Student: The target is a co-chaperonin from an unclassified member of the Caudoviricetes, and the binder is a nanobody. Both are numbered sequentially along the chain.

Target sequence: MKRIIPLNDIMIVRLIENEAVSQGGIVLTSKSVEKSIRGEVMIANTLSFDRNGERRDPLVQAGDIVVMQSGSVGTDVSDAPDDERWIAVPEDCVYYIVKEV

Starting nanobody: QVQLQESGGGLVQAGGSLRLSCAASGSIFSNSRIGWYRQAPGKQRELVAAILIRGYLLYANSVKGRFTISRDNAANTVYLQMNSLKPEDTAVYYCNVIYIPDYYSYENYWGQGTQVTVSS

Here is the predicted structure of the unmutated complex.
Amino acid sequence: MKRIIPLNDIMIVRLIENEAVSQGGIVLTSKSVEKSIRGEVMIANTLSFDRNGERRDPLVQAGDIVVMQSGSVGTDVSDAPDDERWIAVPEDCVYYIVKEV
Amino acid sequence: QVQLQESGGGLVQAGGSLRLSCAASGSIFSNSRIGWYRQAPGKQRELVAAILIRGYLLYANSVKGRFTISRDNAANTVYLQMNSLKPEDTAVYYCNVIYIPDYYSYENYWGQGTQVTVSS
């Protein structure tokens, strides 16, 4: 068992990667292929703030799929399981949550 | 202690099918990401298919449309149906469970692996 407790509005997200991993993690072809970065929330944030800086209940739950800004987001989590890439990411770097109803 | 046991691997001709099974010795499939990984000689282990914590299905692009992951919660078993097999699918296939028993903890379980060999 390993315990990871995110601070502030940080969540722990497992990156969802397709076949790009086979060529060093990120594949850019001769034509630019931009993917939104998707992740599975492993550990949800327990604090959130609205645009006025007032606390609100977090909308993210463990197991949710989040869509994040392409490019540089978050910090790699070295305490993740082997063969997994988890990142610590602030809620502000998350654009939206995909939920099935 | 939870243990994972794979079965169903073997030798098959290209174009054939196999069904892998992974039985868990305990009730760990709720609040878990359940997946199949494979490792070919000289390559890094890669995710093949997964049932995510909230039930979404995820497939590697190389197997999409050919492989189907499913589970039987009553039997504590997850399956990988592999159709239209190709020689490049040859690998050791591993069952993996990442169990989230509470909000801040995870447990990582691996099976011992089962060999799949696809002949041309």

Every structure and every effect we discuss is computed, judged from how a prediction model sees the interface; none is measured. The first mutant is Y104→P, in CDR3. Relative to the running best, here the starting design, is it predicted to be a tighter or a looser binder?

Tutor: Looser, by prediction, so the starting design stays the running best. Y104 pairs backbone to backbone with the target's I4, and its ring packs on the target's I5, P6, I43 and T46. The model doesn't place P104 with confidence, so its contacts can't be read. A likely reason is that proline has no aromatic ring to cover that largely hydrophobic patch.

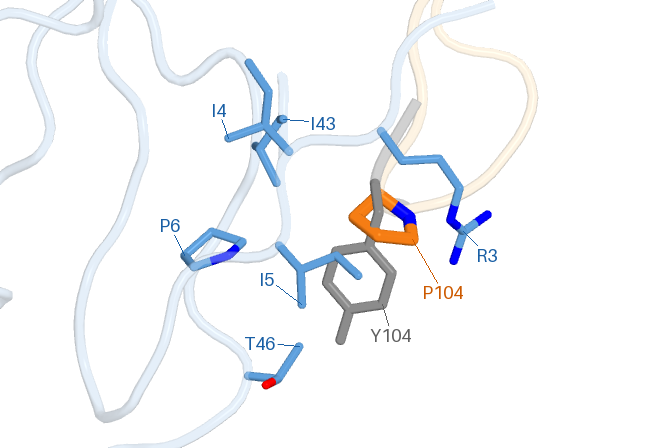
Close-up of Y104→P, with the old side chain in gray, the new one in orange and the target's R3, I4, I5, P6, I43 and T46 in blue. The close-ups each come from a single predicted structure, whose polar contacts are dashed; the text counts only contacts that most of the models share.

Student: Next door in CDR3 is Y103. Following Y103→A, how does the binder compare with the running best in its predicted binding?

Tutor: It is predicted to bind better, so A103 is carried forward. The contacts don't really say why. Y103 only grazes the target's I43, and so does A103. Elsewhere, the binder's I98 gains packing on the target's P81, while the binder's R54 loses its packing on the target's D64. At most, we can infer that a large tyrosine isn't needed at this spot.

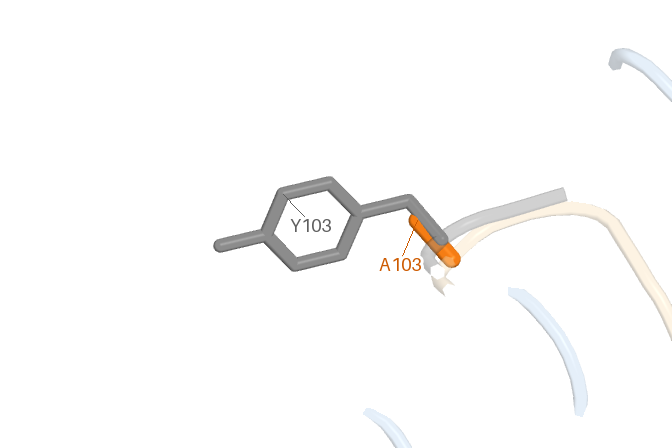
Close-up of Y103→A, where no target residue is close enough to be drawn.

Student: Now a double mutant, Y59→L + Y106→S, with one swap in CDR2 and one in CDR3. What would you expect it to do to the strength of binding, if anything?

Tutor: Weaken it a great deal, according to the prediction, so neither swap is kept. Y59 has only slight contact with the target's N18 and E19. Y106 does far more: it pairs through its backbone with the target's K2, packs on K2, A80, P81 and W86, and uses its side chain to hydrogen-bond the backbone of the target's D79. Neither new residue is placed confidently. Serine is probably too small to replace that ring, but the two swaps came together, so the loss can't be assigned to either.

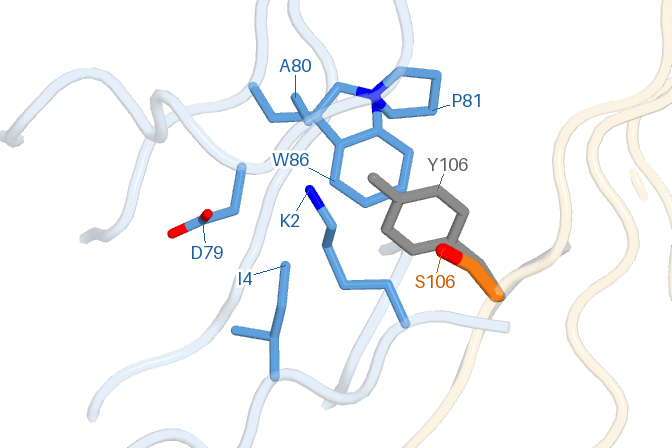
Close-up of Y106→S, laid onto the earlier design's pose, with the target's K2, I4, D79, A80, P81 and W86.

Student: Another pair: Y56→F in CDR2 + Y104→N in CDR3. Will the target be bound less tightly?

Tutor: Yes, less tightly, the model predicts, and the running best is unchanged. F56 gives up the side-chain hydrogen bond Y56 makes to the backbone of the target's V98. It still packs on the target's I65 and E100, gains V21, Q23, V98 and K99, and loses S22 and L28. N104 keeps the backbone pairing with the target's I4 and gains a hydrogen bond to R3, but of the old packing only I5 remains; I4, P6 and I43 are lost. The binder's S105 also loses its hydrogen bond to R3. Asparagine is smaller and more polar than tyrosine, which may explain the thinner packing, though the pair doesn't show which swap costs more.

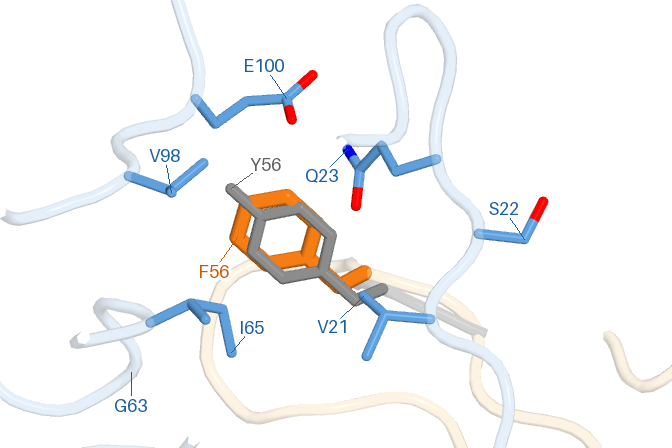
Close-up of Y56→F from this double mutant, with the target's V21, S22, Q23, G63, I65, V98 and E100.

Student: Back to Y106, this time alone, as Y106→E. Is this mutant predicted to be tighter or looser than the running best?

Tutor: Much looser in the prediction, so Y106 stays. With a single swap, the loss belongs to this position. E106 has no reliable placement, so we can only look at what Y106 was doing: packing on the target's K2, A80, P81 and W86, and hydrogen-bonding the backbone of D79. Glutamate is charged and has no ring, so it is probably a poor stand-in against proline and tryptophan.

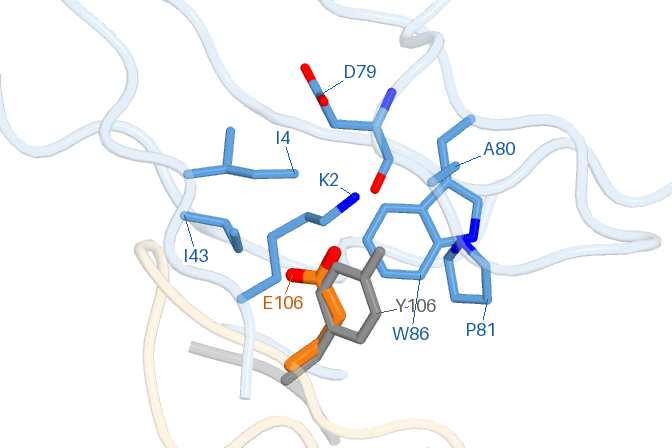
Close-up of Y106→E, laid onto the earlier design's pose, with the target's K2, I4, I43, D79, A80, P81 and W86.

Student: Between those two tyrosines sits S105. Following S105→K, how does the predicted binding compare?

Tutor: It is predicted to be far worse, and S105 is kept. S105 packs on the target's M1 and hydrogen-bonds to its R3. K105 isn't placed with any confidence. The plausible reason is charge: lysine would bring a positive group towards a stretch of the target that already carries K2 and R3.

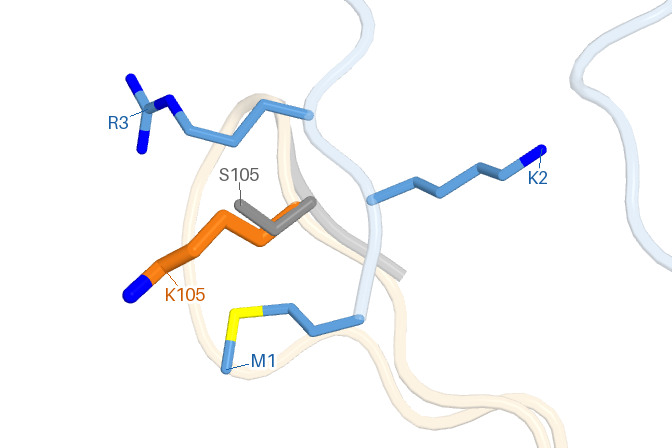
Close-up of S105→K, with the target's M1, K2 and R3.

Student: Then L52→H in CDR2 + Y106→W in CDR3. What would you expect this double mutant to do to binding?

Tutor: Weaken it severely, by prediction, so both original residues stay. L52 packs on the target's E40, and Y106 makes the contacts we've already covered. The model settles on no clear position for H52 or W106. Tryptophan is aromatic too, but it lacks tyrosine's hydroxyl, which may matter near D79. That is tentative, because L52→H could account for some or all of the loss.

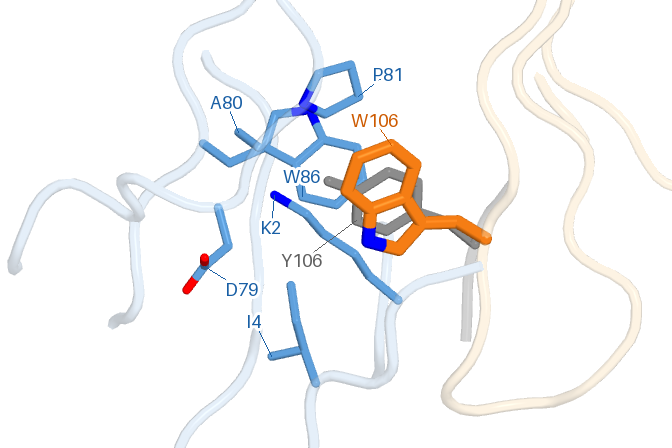
Close-up of Y106→W, with the target's K2, I4, D79, A80, P81 and W86.

Student: Next, R54→K in CDR2 + A103→P in CDR3. Will the target be bound less tightly after these?

Tutor: No, more tightly, the model predicts. K54 and P103 both join the running best. K54 keeps everything R54 had: the hydrogen bond to the target's Q61, the packing on G63 and the salt bridge with D64. It also ends up near the target's K99, a like charge that shouldn't help. P103, like A103, just brushes I43. The contacts don't account for the gain, and nothing here separates the two swaps.

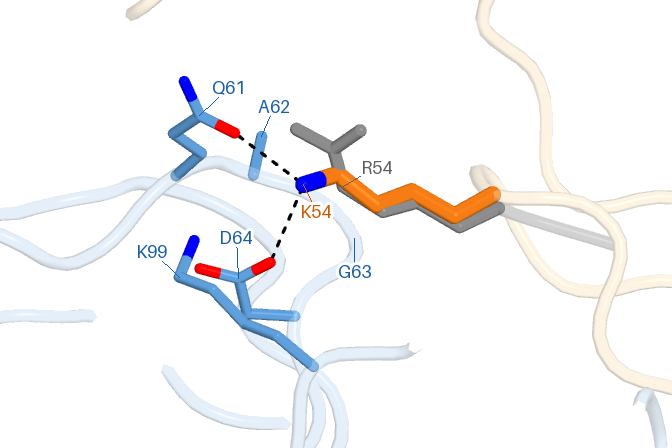
Close-up of R54→K, with the target's Q61, A62, G63, D64 and K99.

Student: L52→H came up in a pair earlier. On its own, is it predicted to make a tighter or a looser binder than the running best?

Tutor: Much looser, in the prediction, so L52 remains. Yet the contacts look richer: H52 hydrogen-bonds to the target's E40 and packs on both E40 and I65, where L52 packed on E40 only. The binder's R33 also gains packing on the target's R14. So the visible contacts don't explain this result, and a longer list of contacts is no guarantee of better predicted binding. It also means L52→H could have done much of the harm in that earlier pair.

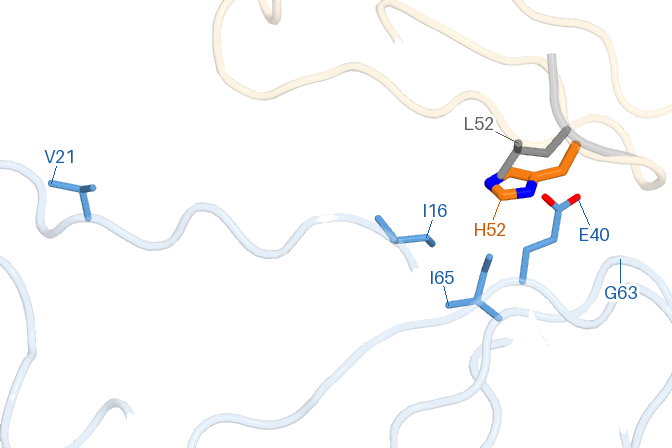
Close-up of L52→H, with the target's I16, V21, E40, G63 and I65.

Student: Now L58→I in CDR2 + S105→D in CDR3. How does that mutant compare with the running best?

Tutor: It is predicted to bind worse, and the running best stands. I58 packs on the target's E19 and V21, just as L58 did. D105 packs on the target's M1 and R3 and forms a salt bridge with R3, but the binder's D102 loses its own salt bridge with R3. The new charge pair may therefore replace an old one instead of adding to it. The two swaps remain untangled.

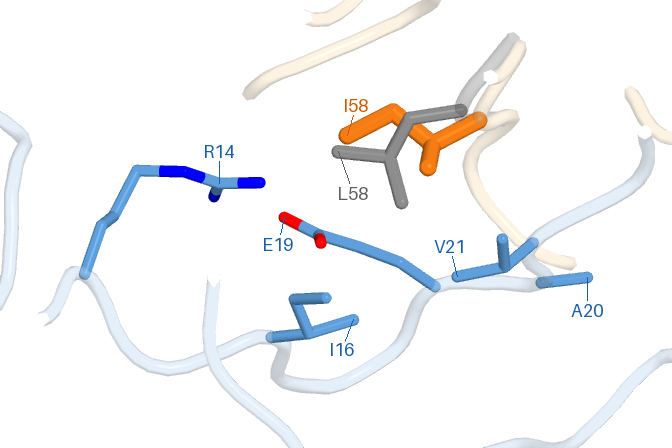
Close-up of L58→I from the pair with S105→D, with the target's R14, I16, E19, A20 and V21.

Student: Y56→F was also paired before. What would you expect it to do to binding by itself?

Tutor: Probably nothing, according to the prediction, so Y56 stays for now. The side-chain hydrogen bond to the backbone of the target's E100 goes. In return, F56 keeps its packing on V21, Q23 and I65, adds L28 and V98, and makes a backbone hydrogen bond to Q23. The lost polar contact and the added hydrophobic packing may roughly cancel.

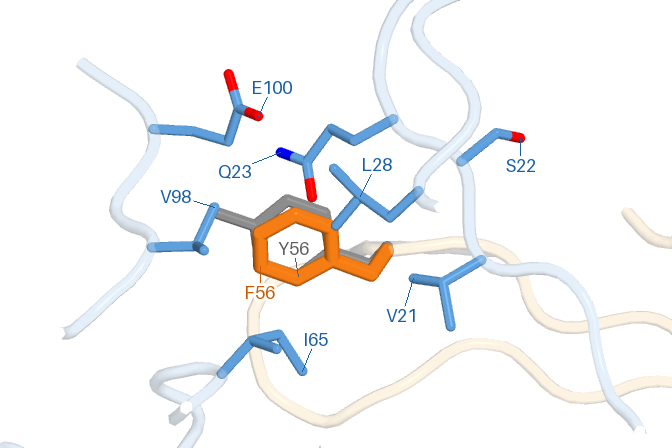
Close-up of Y56→F on its own, with the target's V21, S22, Q23, L28, I65, V98 and E100.

Student: And Y56→W at the same position? Will the target be bound less tightly?

Tutor: No, more tightly, by prediction, and W56 enters the running best. The bond to E100's backbone is lost here too, but W56 packs on the target's V21, S22, Q23, L28, I65 and V98. The binder's L58 also gains packing on I16. Tryptophan's larger aromatic surface probably covers this mostly hydrophobic patch more fully.

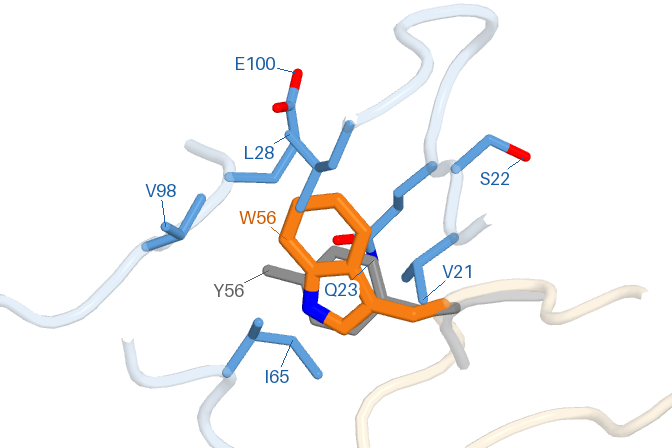
Close-up of Y56→W, with the target's V21, S22, Q23, L28, I65, V98 and E100.

Student: Does tryptophan do the same at 104? The mutant is L58→I + Y104→W. Tighter or looser than the running best?

Tutor: Looser, the model predicts, so L58 and Y104 are retained. I58 keeps L58's contacts with the target's I16, E19 and V21. W104 keeps the backbone pairing with I4 and the packing on I5 and T46, but loses P6 and I43. The larger ring seems to fit this spot less well, though L58→I may contribute to the loss.

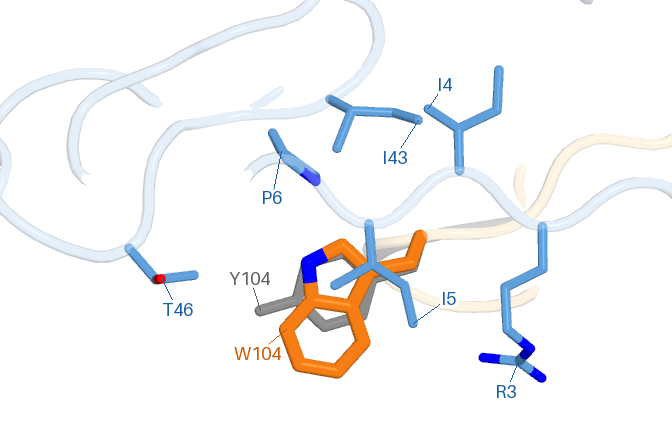
Close-up of Y104→W, with the target's R3, I4, I5, P6, I43 and T46.

Student: Further along CDR3, I100→F. How does its predicted binding compare with the running best?

Tutor: It is predicted to be better, and F100 is carried forward. I100 barely reaches the target's M42, whereas F100 packs on both M42 and W86. The binder's Y104 gains packing on R3 as well. A larger aromatic side chain probably fills space that isoleucine left open.

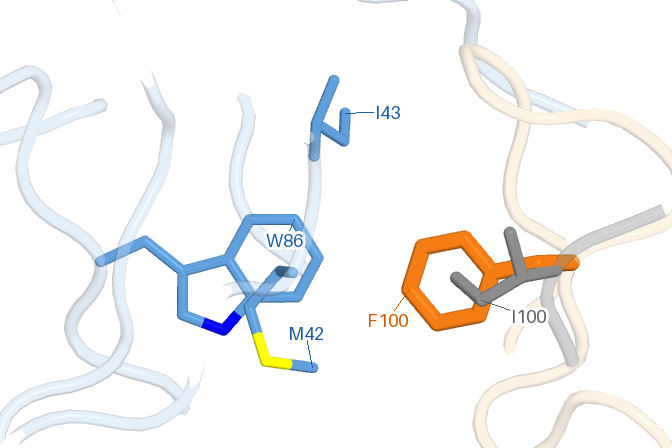
Close-up of I100→F, with the target's M42, I43 and W86.

Student: Next is L58→I + P101→L. What would you expect of its binding strength?

Tutor: The prediction is that it weakens, so neither swap is adopted. This time I58 packs only on the target's V21, losing I16 and E19. L101 does gain packing on M1, which P101 hardly reached. Meanwhile the binder's I53 loses the target's E40, and both I98 and F100 lose W86. The new contact probably doesn't repay those losses, but which swap causes them is unclear.

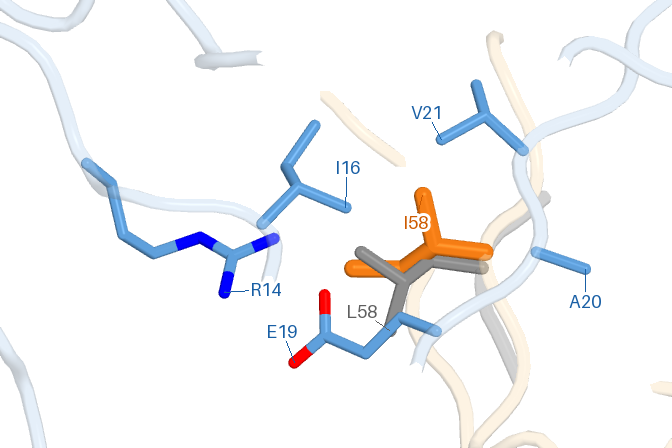
Close-up of L58→I from the pair with P101→L, with the target's R14, I16, E19, A20 and V21.

Student: And L58→W + S105→W? Will the target be bound less tightly?

Tutor: Yes, far less tightly, by prediction, and the running best holds. W58 keeps the target's I16 but loses E19 and V21. W105 packs on M1 and R3 without S105's hydrogen bond to R3. Nearby, K54 and W56 both lose hydrogen bonds to the target's Q23, and W56 its packing there, while the binder's W110 gains packing on D83. Two bulky residues may be crowding their neighbours, but their effects can't be separated.

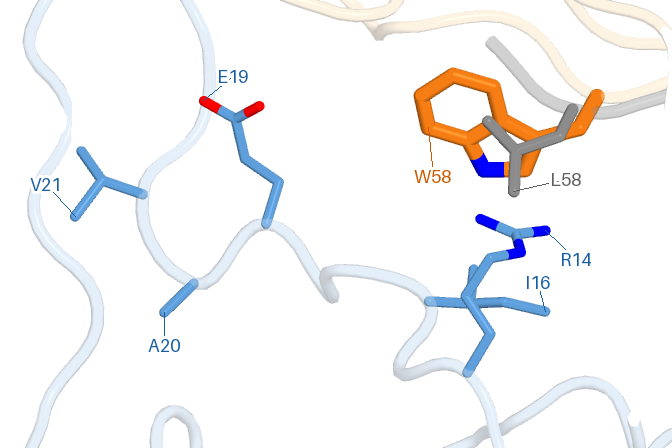
Close-up of L58→W, with the target's R14, I16, E19, A20 and V21.

Student: So which design comes out on top?

Tutor: The one carrying R54→K, Y56→W, I100→F and Y103→P, the last reached by way of alanine. It is predicted to bind far better than the start.

Final nanobody: QVQLQESGGGLVQAGGSLRLSCAASGSIFSNSRIGWYRQAPGKQRELVAAILIKGWLLYANSVKGRFTISRDNAANTVYLQMNSLKPEDTAVYYCNVIYFPDPYSYENYWGQGTQVTVSS

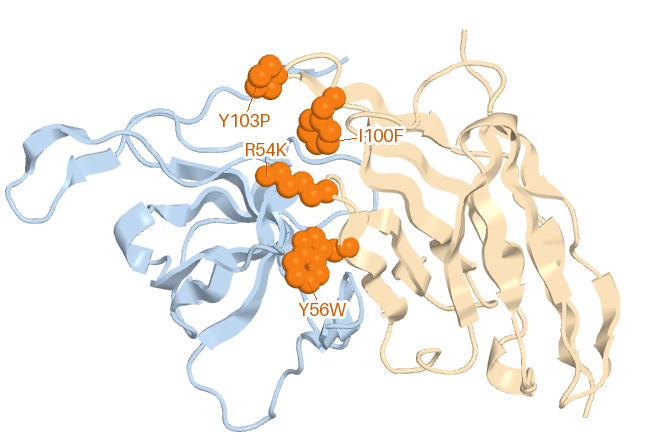
The whole final complex, with the target in pale blue, the binder in pale orange and the side chains that differ from the start as orange spheres.

Student: What does this target want from a binder, then?

Tutor: The predictions favor tyrosine at 106, against the target's K2, P81 and W86; glutamate alone is far worse, and serine and tryptophan fared badly in pairs. They also favor tyrosine at 104, over I5, P6 and I43: proline alone is worse, as are the pairs with asparagine or tryptophan. At 105, keep the small, polar serine beside M1 and R3, and above all avoid lysine.

In CDR2, they favor a broad aromatic at 56, with tryptophan ahead of tyrosine and phenylalanine, and leucine at 52, where histidine is costly for reasons the contacts don't show. Leucine at 58 looks sensible, but its replacements were only ever tried in pairs. A basic residue at 54 can reach D64, and lysine is at least tolerated.

At 100, phenylalanine is favored for reaching M42 and W86. Position 103 hardly touches the target and does well without its tyrosine. The salt bridges from the binder's R33 to E84, R45 to D83 and D102 to R3 also look worth keeping, though no swap tested those residues directly.